Nanobody substitutions against a DUF1120 domain-containing protein

A loop leucine, which offered a binder both backbone hydrogen bonding and a hydrophobic side chain, marked this site on a DUF1120 domain-containing protein. All structures and binding changes described here came from computational prediction, not measurement.

Target sequence: MKLRILLAWACAMAPLAGYAQVPSFKVAVQGELKPAACTMQVSEQGSFNYGKLKLKDLNKDTYTLLPVLERELRISCEARTKVALTASDPNAGLVPFKDPIVFFGGHGKSWSSSRQYGLRNEAGRAIGSWALMLVPGFTVDGQATDSIYSGDNGKSWDPSVGNFFHDDGSLETWGLPGLKEPAFGSVFQGTMRVQVALDRIAQLGVSTEVPFSGGAVLTLVYL

Starting nanobody: EVQLVESGGRLVRTGGSLRLSCAASGRTSGVIVMGWFRQAPGKEREVVAAIEWSSGTAWHADFVKGRFTISRDNAKNTVYLQMNSLKPEDTAVYYCAALVRNEHGFDSPYWGQGTQVTVSS

In silico complex, binder last:
Amino acid sequence: MKLRILLAWACAMAPLAGYAQVPSFKVAVQGELKPAACTMQVSEQGSFNYGKLKLKDLNKDTYTLLPVLERELRISCEARTKVALTASDPNAGLVPFKDPIVFFGGHGKSWSSSRQYGLRNEAGRAIGSWALMLVPGFTVDGQATDSIYSGDNGKSWDPSVGNFFHDDGSLETWGLPGLKEPAFGSVFQGTMRVQVALDRIAQLGVSTEVPFSGGAVLTLVYL
Amino acid sequence: EVQLVESGGRLVRTGGSLRLSCAASGRTSGVIVMGWFRQAPGKEREVVAAIEWSSGTAWHADFVKGRFTISRDNAKNTVYLQMNSLKPEDTAVYYCAALVRNEHGFDSPYWGQGTQVTVSS
Repeated sequence: MKLRILLAWACAMAPLAGYAQVPSFKVAVQGELKPAACTMQVSEQGSFNYGKLKLKDLNKDTYTLLPVLERELRISCEARTKVALTASDPNAGLVPFKDPIVFFGGHGKSWSSSRQYGLRNEAGRAIGSWALMLVPGFTVDGQATDSIYSGDNGKSWDPSVGNFFHDDGSLETWGLPGLKEPAFGSVFQGTMRVQVALDRIAQLGVSTEVPFSGGAVLTLVYL
Repeated sequence: EVQLVESGGRLVRTGGSLRLSCAASGRTSGVIVMGWFRQAPGKEREVVAAIEWSSGTAWHADFVKGRFTISRDNAKNTVYLQMNSLKPEDTAVYYCAALVRNEHGFDSPYWGQGTQVTVSS
């Protein structure tokens, strides 16, 4: 995951204080209002590693789902604020499947090919797909929440069972139970899941081991 | 390794009800999820509902919530889809599917042959 911080030059030197010695001088009050800064932490630094896989352990005739891997996600803000998450896929389009994949035991939304994340081998060939979700019950300042999402850039919110990330610009966040509006809080915390689907063996193009990679860029959006 | 046999698809009128069933046989001890997909002519196959086998926790697609209910009978290795308030848009071949976990913790899908549901106006 990557949070892009605009690199700001050290701005122009602060003006030298000091005015001529006259009976009066001006007092200037200066400041800058800044939104609460938030940081995002994922356990194991967001790395999901399936280790070495052998072709003999995979399904010959259909796709193979690897075990679900979990990490803890924590968003910590300097002051209480409203945030959402959105995601993008650096490997968008590297999905070999035409039919939907049943990720996470079928929970959540349909996983048509356009909603799946790309998965490639070392040569750049599409060899599978994967999915990303946040488990229901994310807490905001220690209180349980409902997952909510927006397909209209935060204008309206709909409930969901967990938060699902599709590279489609949607925003994902949390509301207090029964509410369809983003919760205000300082600490947002819960469990992130990923799951990989590998194509049939004949489509993988390897003889013994299946090296692969994928990724997602998860971006905080201040509401 | 796992065979799935659907039954119950037929012609019904708009607003009617129908119950589909799917029996699993073979090496069923590894079944972790069973569910229903559908495919209308010229459209992609889409998930309708799924049920986690051990817990009975169910999930339904948004387009069928409040109308369809998935359930299971563990003793018969059978999953059901109760379909109420049927609409012409529900016309499709309905497929039973199972996710089966192997000894390495990897899951693979198995599919039934499908059963035709037709909803007339």

The starting nanobody laid CDR3 along the target stretch from Leu53 to Pro67, which included that leucine, Leu65. CDR1, CDR2 and part of the framework faced a second, glycine-rich target loop around Gly105 and His107. Each mutant was made from, and compared with, the best design up to that point, called the reference.

1. The substitution was p.Glu52Asn, and its predicted consequence was better binding. In CDR2, Glu52 had only grazed target His107, and Asn52 made no lasting contact. Elsewhere, binder Phe37 gained packing against target Pro100, while binder Trp59 lost its contact with target His107. Removing a poorly paired charge may have helped the loop settle. This mutant became the reference, and Asn52 was carried forward.

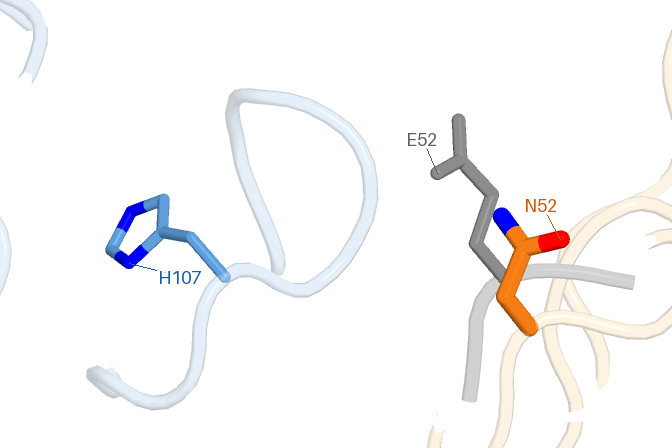
Binder p.Glu52Asn is shown near target His107, with the old side chain gray, the new one orange and the target residue blue. Here and below, any dashes link polar atoms that lie close in one sampled model; the text follows the consensus of the predictions, so the two can differ.

2. Together, p.Asn52Glu and p.Asp107Tyr greatly weakened predicted binding. The restored Glu52 brushed target Gly105 and His107. In CDR3, Tyr107 kept the aspartate's backbone pairing and packing with target Leu65 and added a backbone hydrogen bond to target Asn59. Its neighbour Ser108, however, lost its packing against target Asn59 and its hydrogen bond to the backbone of target Tyr63. This mutant alone could not separate the two substitutions.

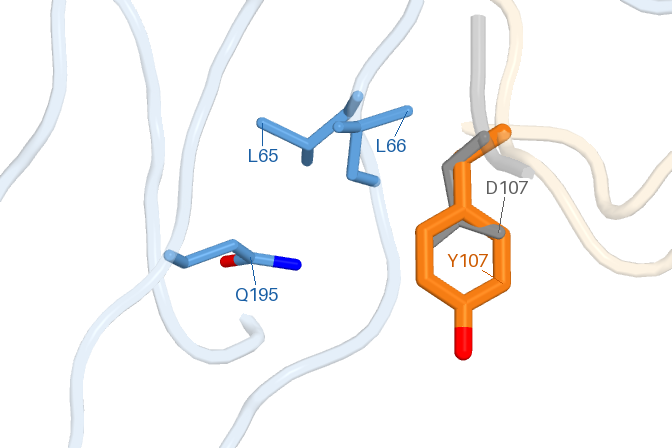
Binder p.Asp107Tyr is shown with target Leu65, Leu66 and Gln195.

3. Binding was assessed for p.Asp107Tyr alone, and the mutant was predicted to bind far less strongly than the reference. Tyr107 held target Leu65 as aspartate had, but binder Ser108 again lost the same contacts with target Asn59 and Tyr63. In this setting, the bulky ring probably disturbed the neighbouring part of CDR3 without gaining anything in return.

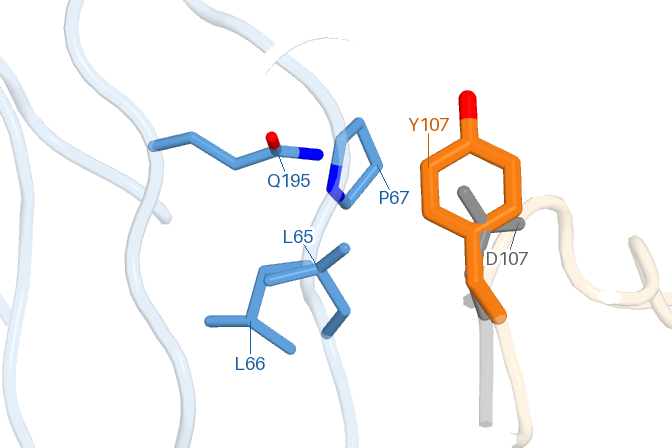
Binder p.Asp107Tyr appears beside target Leu65, Leu66, Pro67 and Gln195.

4. For p.Val33Ile with p.Asp107Tyr, the computed consequence was much poorer binding. Val33 in CDR1 had rested against target Gly105, and binder Asp107 had paired with target Leu65. The mutant could not be placed reliably on the target, so no new contacts explained the result. The larger side chain at position 33 evidently did not offset the tyrosine.

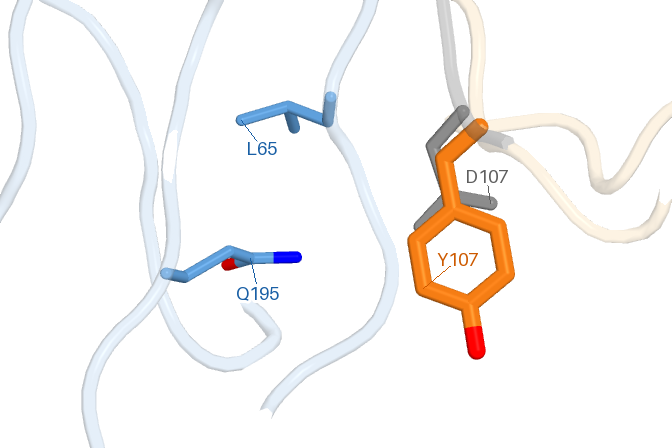
Binder p.Asp107Tyr is drawn with target Leu65 and Gln195.

5. The substitution p.Phe106Trp sharply weakened modelled binding. Phe106 in CDR3 had nestled among target Asp57, Leu58, Thr64, Leu66 and Pro67, a largely hydrophobic pocket. With tryptophan, no dependable arrangement of the complex emerged. The larger indole may not have fitted a space that accommodated a phenyl ring.

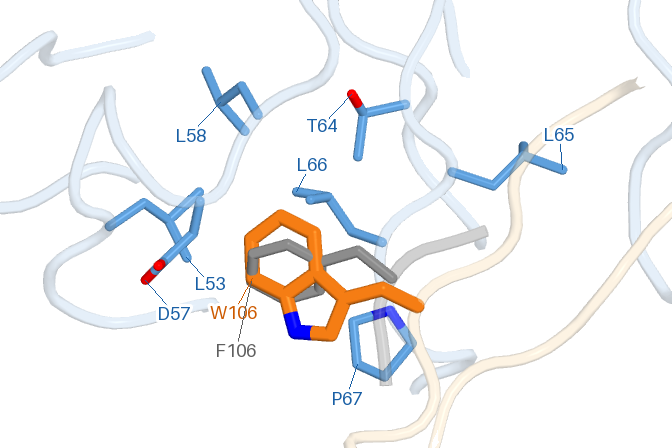
Binder p.Phe106Trp is shown among target Leu53, Asp57, Leu58, Thr64, Leu66 and Pro67.

6. When p.Ser108Asn was assessed, the mutant was expected to bind far more weakly than the reference. Binder Ser108 had lain against target Asn59 and hydrogen-bonded to both that residue and the backbone of target Tyr63. The mutant's placement was uncertain. Asparagine could also form hydrogen bonds, but its longer amide probably could not match the short reach of the serine hydroxyl.

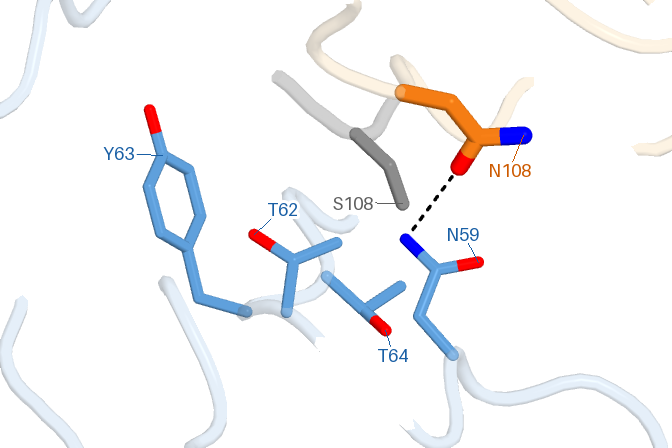
Binder p.Ser108Asn appears with target Asn59, Thr62, Tyr63 and Thr64.

7. The substitutions were p.Phe106Tyr and p.Ser108Asp, and predicted binding worsened greatly. Binder Phe106 had occupied the pocket by target Leu58, and binder Ser108 had bonded to target Asn59 and Tyr63; neither replacement could be located with confidence. A hydroxyl in the pocket or a charge near the target backbone could each have been costly, but their shares were not separable here.

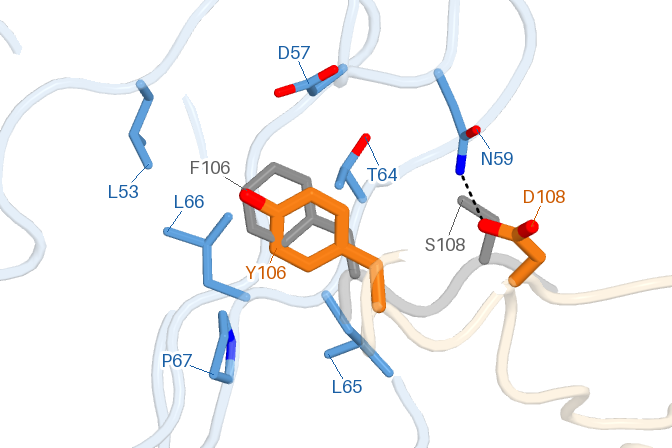
Binder p.Phe106Tyr and p.Ser108Asp are shown with target Leu53, Asp57, Asn59 and Thr64 through Pro67.

8. The substitution p.Leu99Ile greatly reduced computed binding. Leu99 in CDR3 had packed against target Leu65 and Val102, whereas isoleucine only skimmed these and target Tyr63. Binder His104 also lost its hydrogen bond to target Asp57, and binder Ser108 lost its packing with target Asn59 and its bond to target Tyr63. Moving the side-chain branch nearer the backbone seemed to loosen the fit along CDR3, despite the unchanged size.

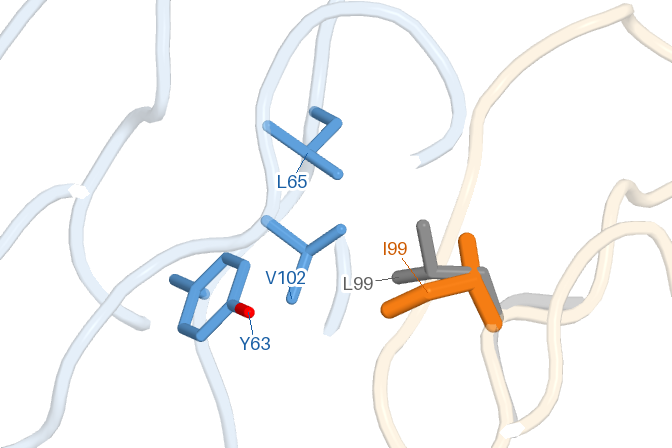
Binder p.Leu99Ile is drawn beside target Tyr63, Leu65 and Val102.

9. Binding was assessed for p.Trp59Ala with p.Leu99Trp, and was predicted to fall far below that of the reference. Trp59 in CDR2 had lain against target Gly108 and hydrogen-bonded to its backbone, while binder Leu99 had met target Leu65 and Val102. No trustworthy model of the mutant complex resulted. Lost ring contact at position 59, crowding at position 99, or both could have been responsible.

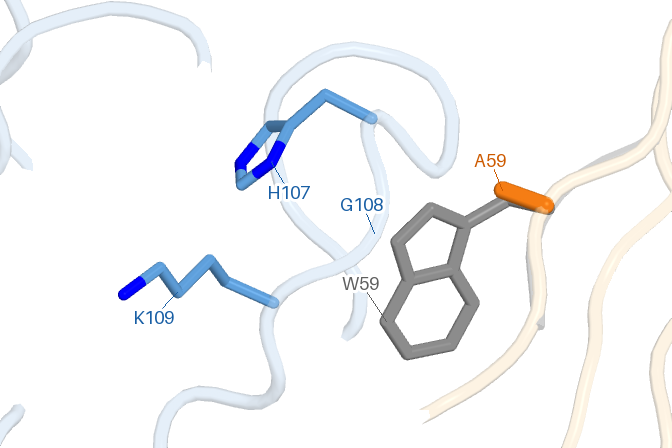
Binder p.Trp59Ala, laid onto the earlier design's pose, is shown with target His107, Gly108 and Lys109.

10. For p.Trp59Arg, the modelled consequence was much weaker binding. Arginine leaned against target His107 but gave up the tryptophan's packing and backbone hydrogen bond at target Gly108. A flat indole, with its own hydrogen-bond donor, probably suited the exposed glycine backbone better than a flexible, charged chain did.

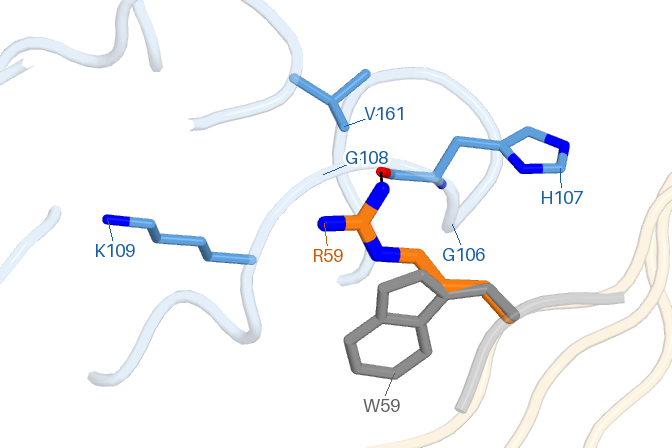
Binder p.Trp59Arg appears with target Gly106, His107, Gly108, Lys109 and Val161.

11. The substitution p.Phe106Asn severely weakened predicted binding. It removed the ring that had sat against target Leu58, Leu66 and Pro67, and left the binding geometry unresolved. A small polar amide presumably could neither fill this pocket nor repay the cost of leaving water.

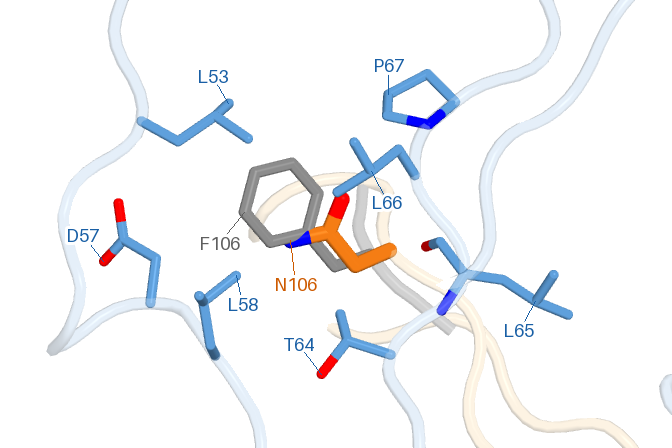
Binder p.Phe106Asn is shown among target Leu53, Asp57, Leu58 and Thr64 through Pro67.

12. When p.Pro109Met was assessed, its computed binding was far weaker than that of the reference. Pro109 in CDR3 had rested on target Thr62 and Tyr63. Methionine packed against target Tyr63, Val102 and Trp111 and made a backbone hydrogen bond to that tyrosine, and the nanobody shifted. Binder Ala50, Asn102 and Ser108 gained contacts, but binder Trp59 lost its bond to target Gly108, binder Leu99 left target Leu65, and binder Val47 left target Ser110. Proline's rigidity may have maintained an alignment worth more than the new contacts.

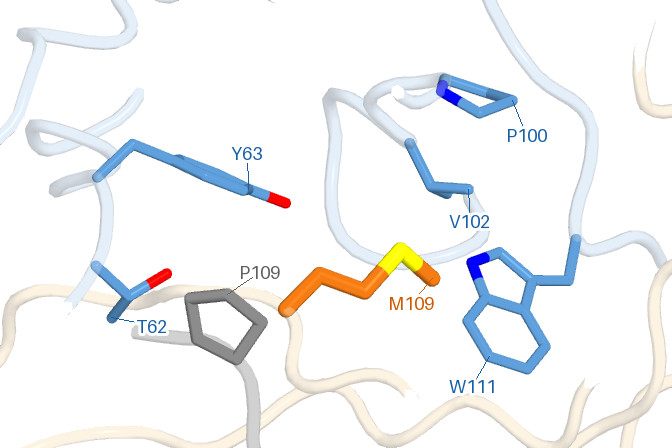
Binder p.Pro109Met is drawn with target Thr62, Tyr63, Pro100, Val102 and Trp111.

13. The substitution was p.Phe106Leu, and predicted binding worsened. Leucine kept the contacts with target Asp57, Thr64, Leu66 and Pro67 but no longer reached target Leu58. The loss was milder than with tryptophan or asparagine, suggesting that a smaller hydrophobic side chain fitted the pocket but filled it incompletely.

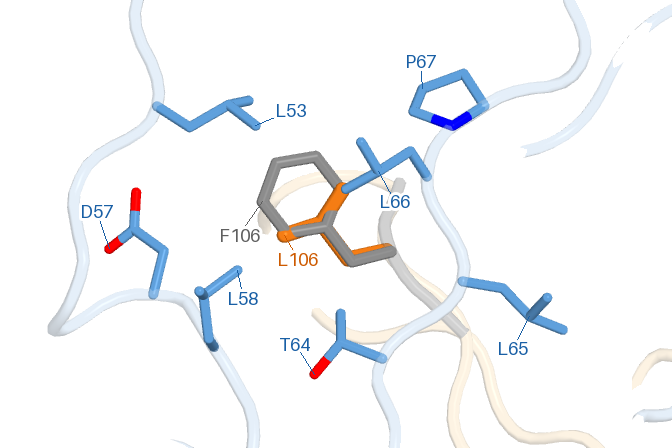
Binder p.Phe106Leu appears among target Leu53, Asp57, Leu58, Thr64, Leu66 and Pro67.

14. On its own, p.Ser108Asp greatly weakened modelled binding. Serine had hydrogen-bonded to target Asn59 and the Tyr63 backbone, whereas the aspartate mutant had no well-defined placement. Since neutral asparagine had also fared badly, extra size or loss of the hydroxyl was a likelier explanation than charge alone.

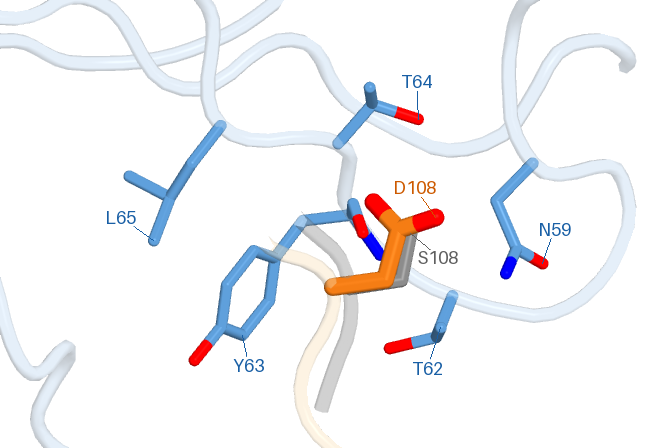
Binder p.Ser108Asp, laid onto the earlier design's pose, is shown with target Asn59 and Thr62 through Leu65.

15. Binding was assessed for p.Ile32Tyr with p.Asp107Tyr, and the mutant was predicted to bind more strongly than the reference. Ile32 in CDR1 had made no consistent contact, but Tyr32 packed against target Gly105 and hydrogen-bonded to its backbone. Binder Tyr107 kept its hold on target Leu65 and added packing with target Leu66, while binder Leu99 gained target Tyr63. Binder Ser108 again lost its packing with target Asn59 and its bond to target Tyr63. Because p.Asp107Tyr alone had done so poorly, the difference pointed to Tyr32, perhaps through anchoring the glycine-rich loop, although Tyr32 was never tested without Tyr107. Both substitutions were kept.

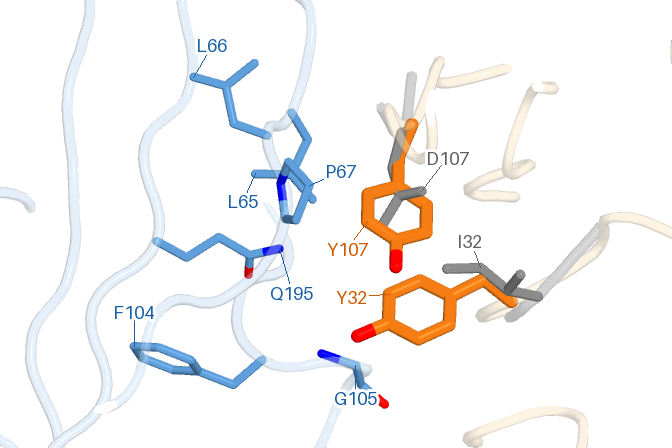
Binder p.Asp107Tyr and p.Ile32Tyr are shown with target Leu65, Leu66, Pro67, Phe104, Gly105 and Gln195.

The best design overall was mutant 15, carrying p.Ile32Tyr, p.Glu52Asn and p.Asp107Tyr. Its interface was modelled with confidence, and its predicted binding was far better than that of the starting nanobody.

Final nanobody: EVQLVESGGRLVRTGGSLRLSCAASGRTSGVYVMGWFRQAPGKEREVVAAINWSSGTAWHADFVKGRFTISRDNAKNTVYLQMNSLKPEDTAVYYCAALVRNEHGFYSPYWGQGTQVTVSS

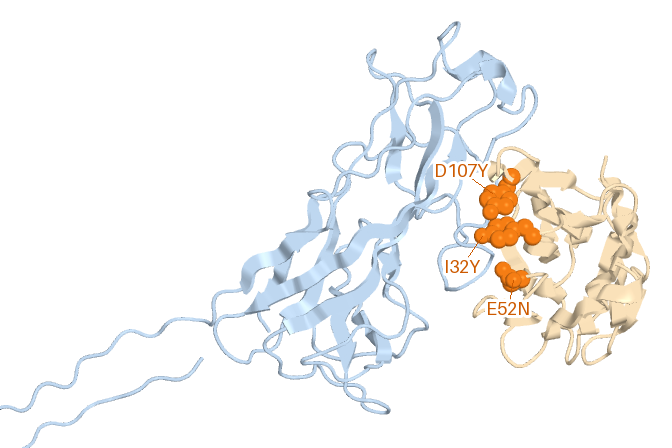
The whole final complex is shown with the target pale blue, the binder pale orange and the side chains that differ from the start as orange spheres.

In CDR3, the predictions favored phenylalanine at binder position 106, filling the pocket lined by target Leu53, Leu58, Leu66 and Pro67. Around it they favored leucine at 99 against target Leu65 and Val102, a small serine at 108 bonded to target Asn59, and proline at 109 against target Thr62 and Tyr63. Binder position 107 paired with target Leu65 through its backbone, and tyrosine there was favored only alongside binder Tyr32.

At the glycine-rich loop, the predictions favored aromatic side chains able to hydrogen-bond to the target backbone: binder Tyr32 at target Gly105, and binder Trp59 at target Gly108. Neutral asparagine was preferred to glutamate at binder position 52, where it ultimately bonded to target Gly105 and His107. Framework Phe37, Val47 and Arg45, the last in a salt bridge with target Asp99, also met this loop but were never varied. The changes to avoid, by these predictions, were a larger, smaller or polar residue at binder position 106, asparagine or aspartate at 108, isoleucine at 99, methionine at 109, and loss of the indole at 59.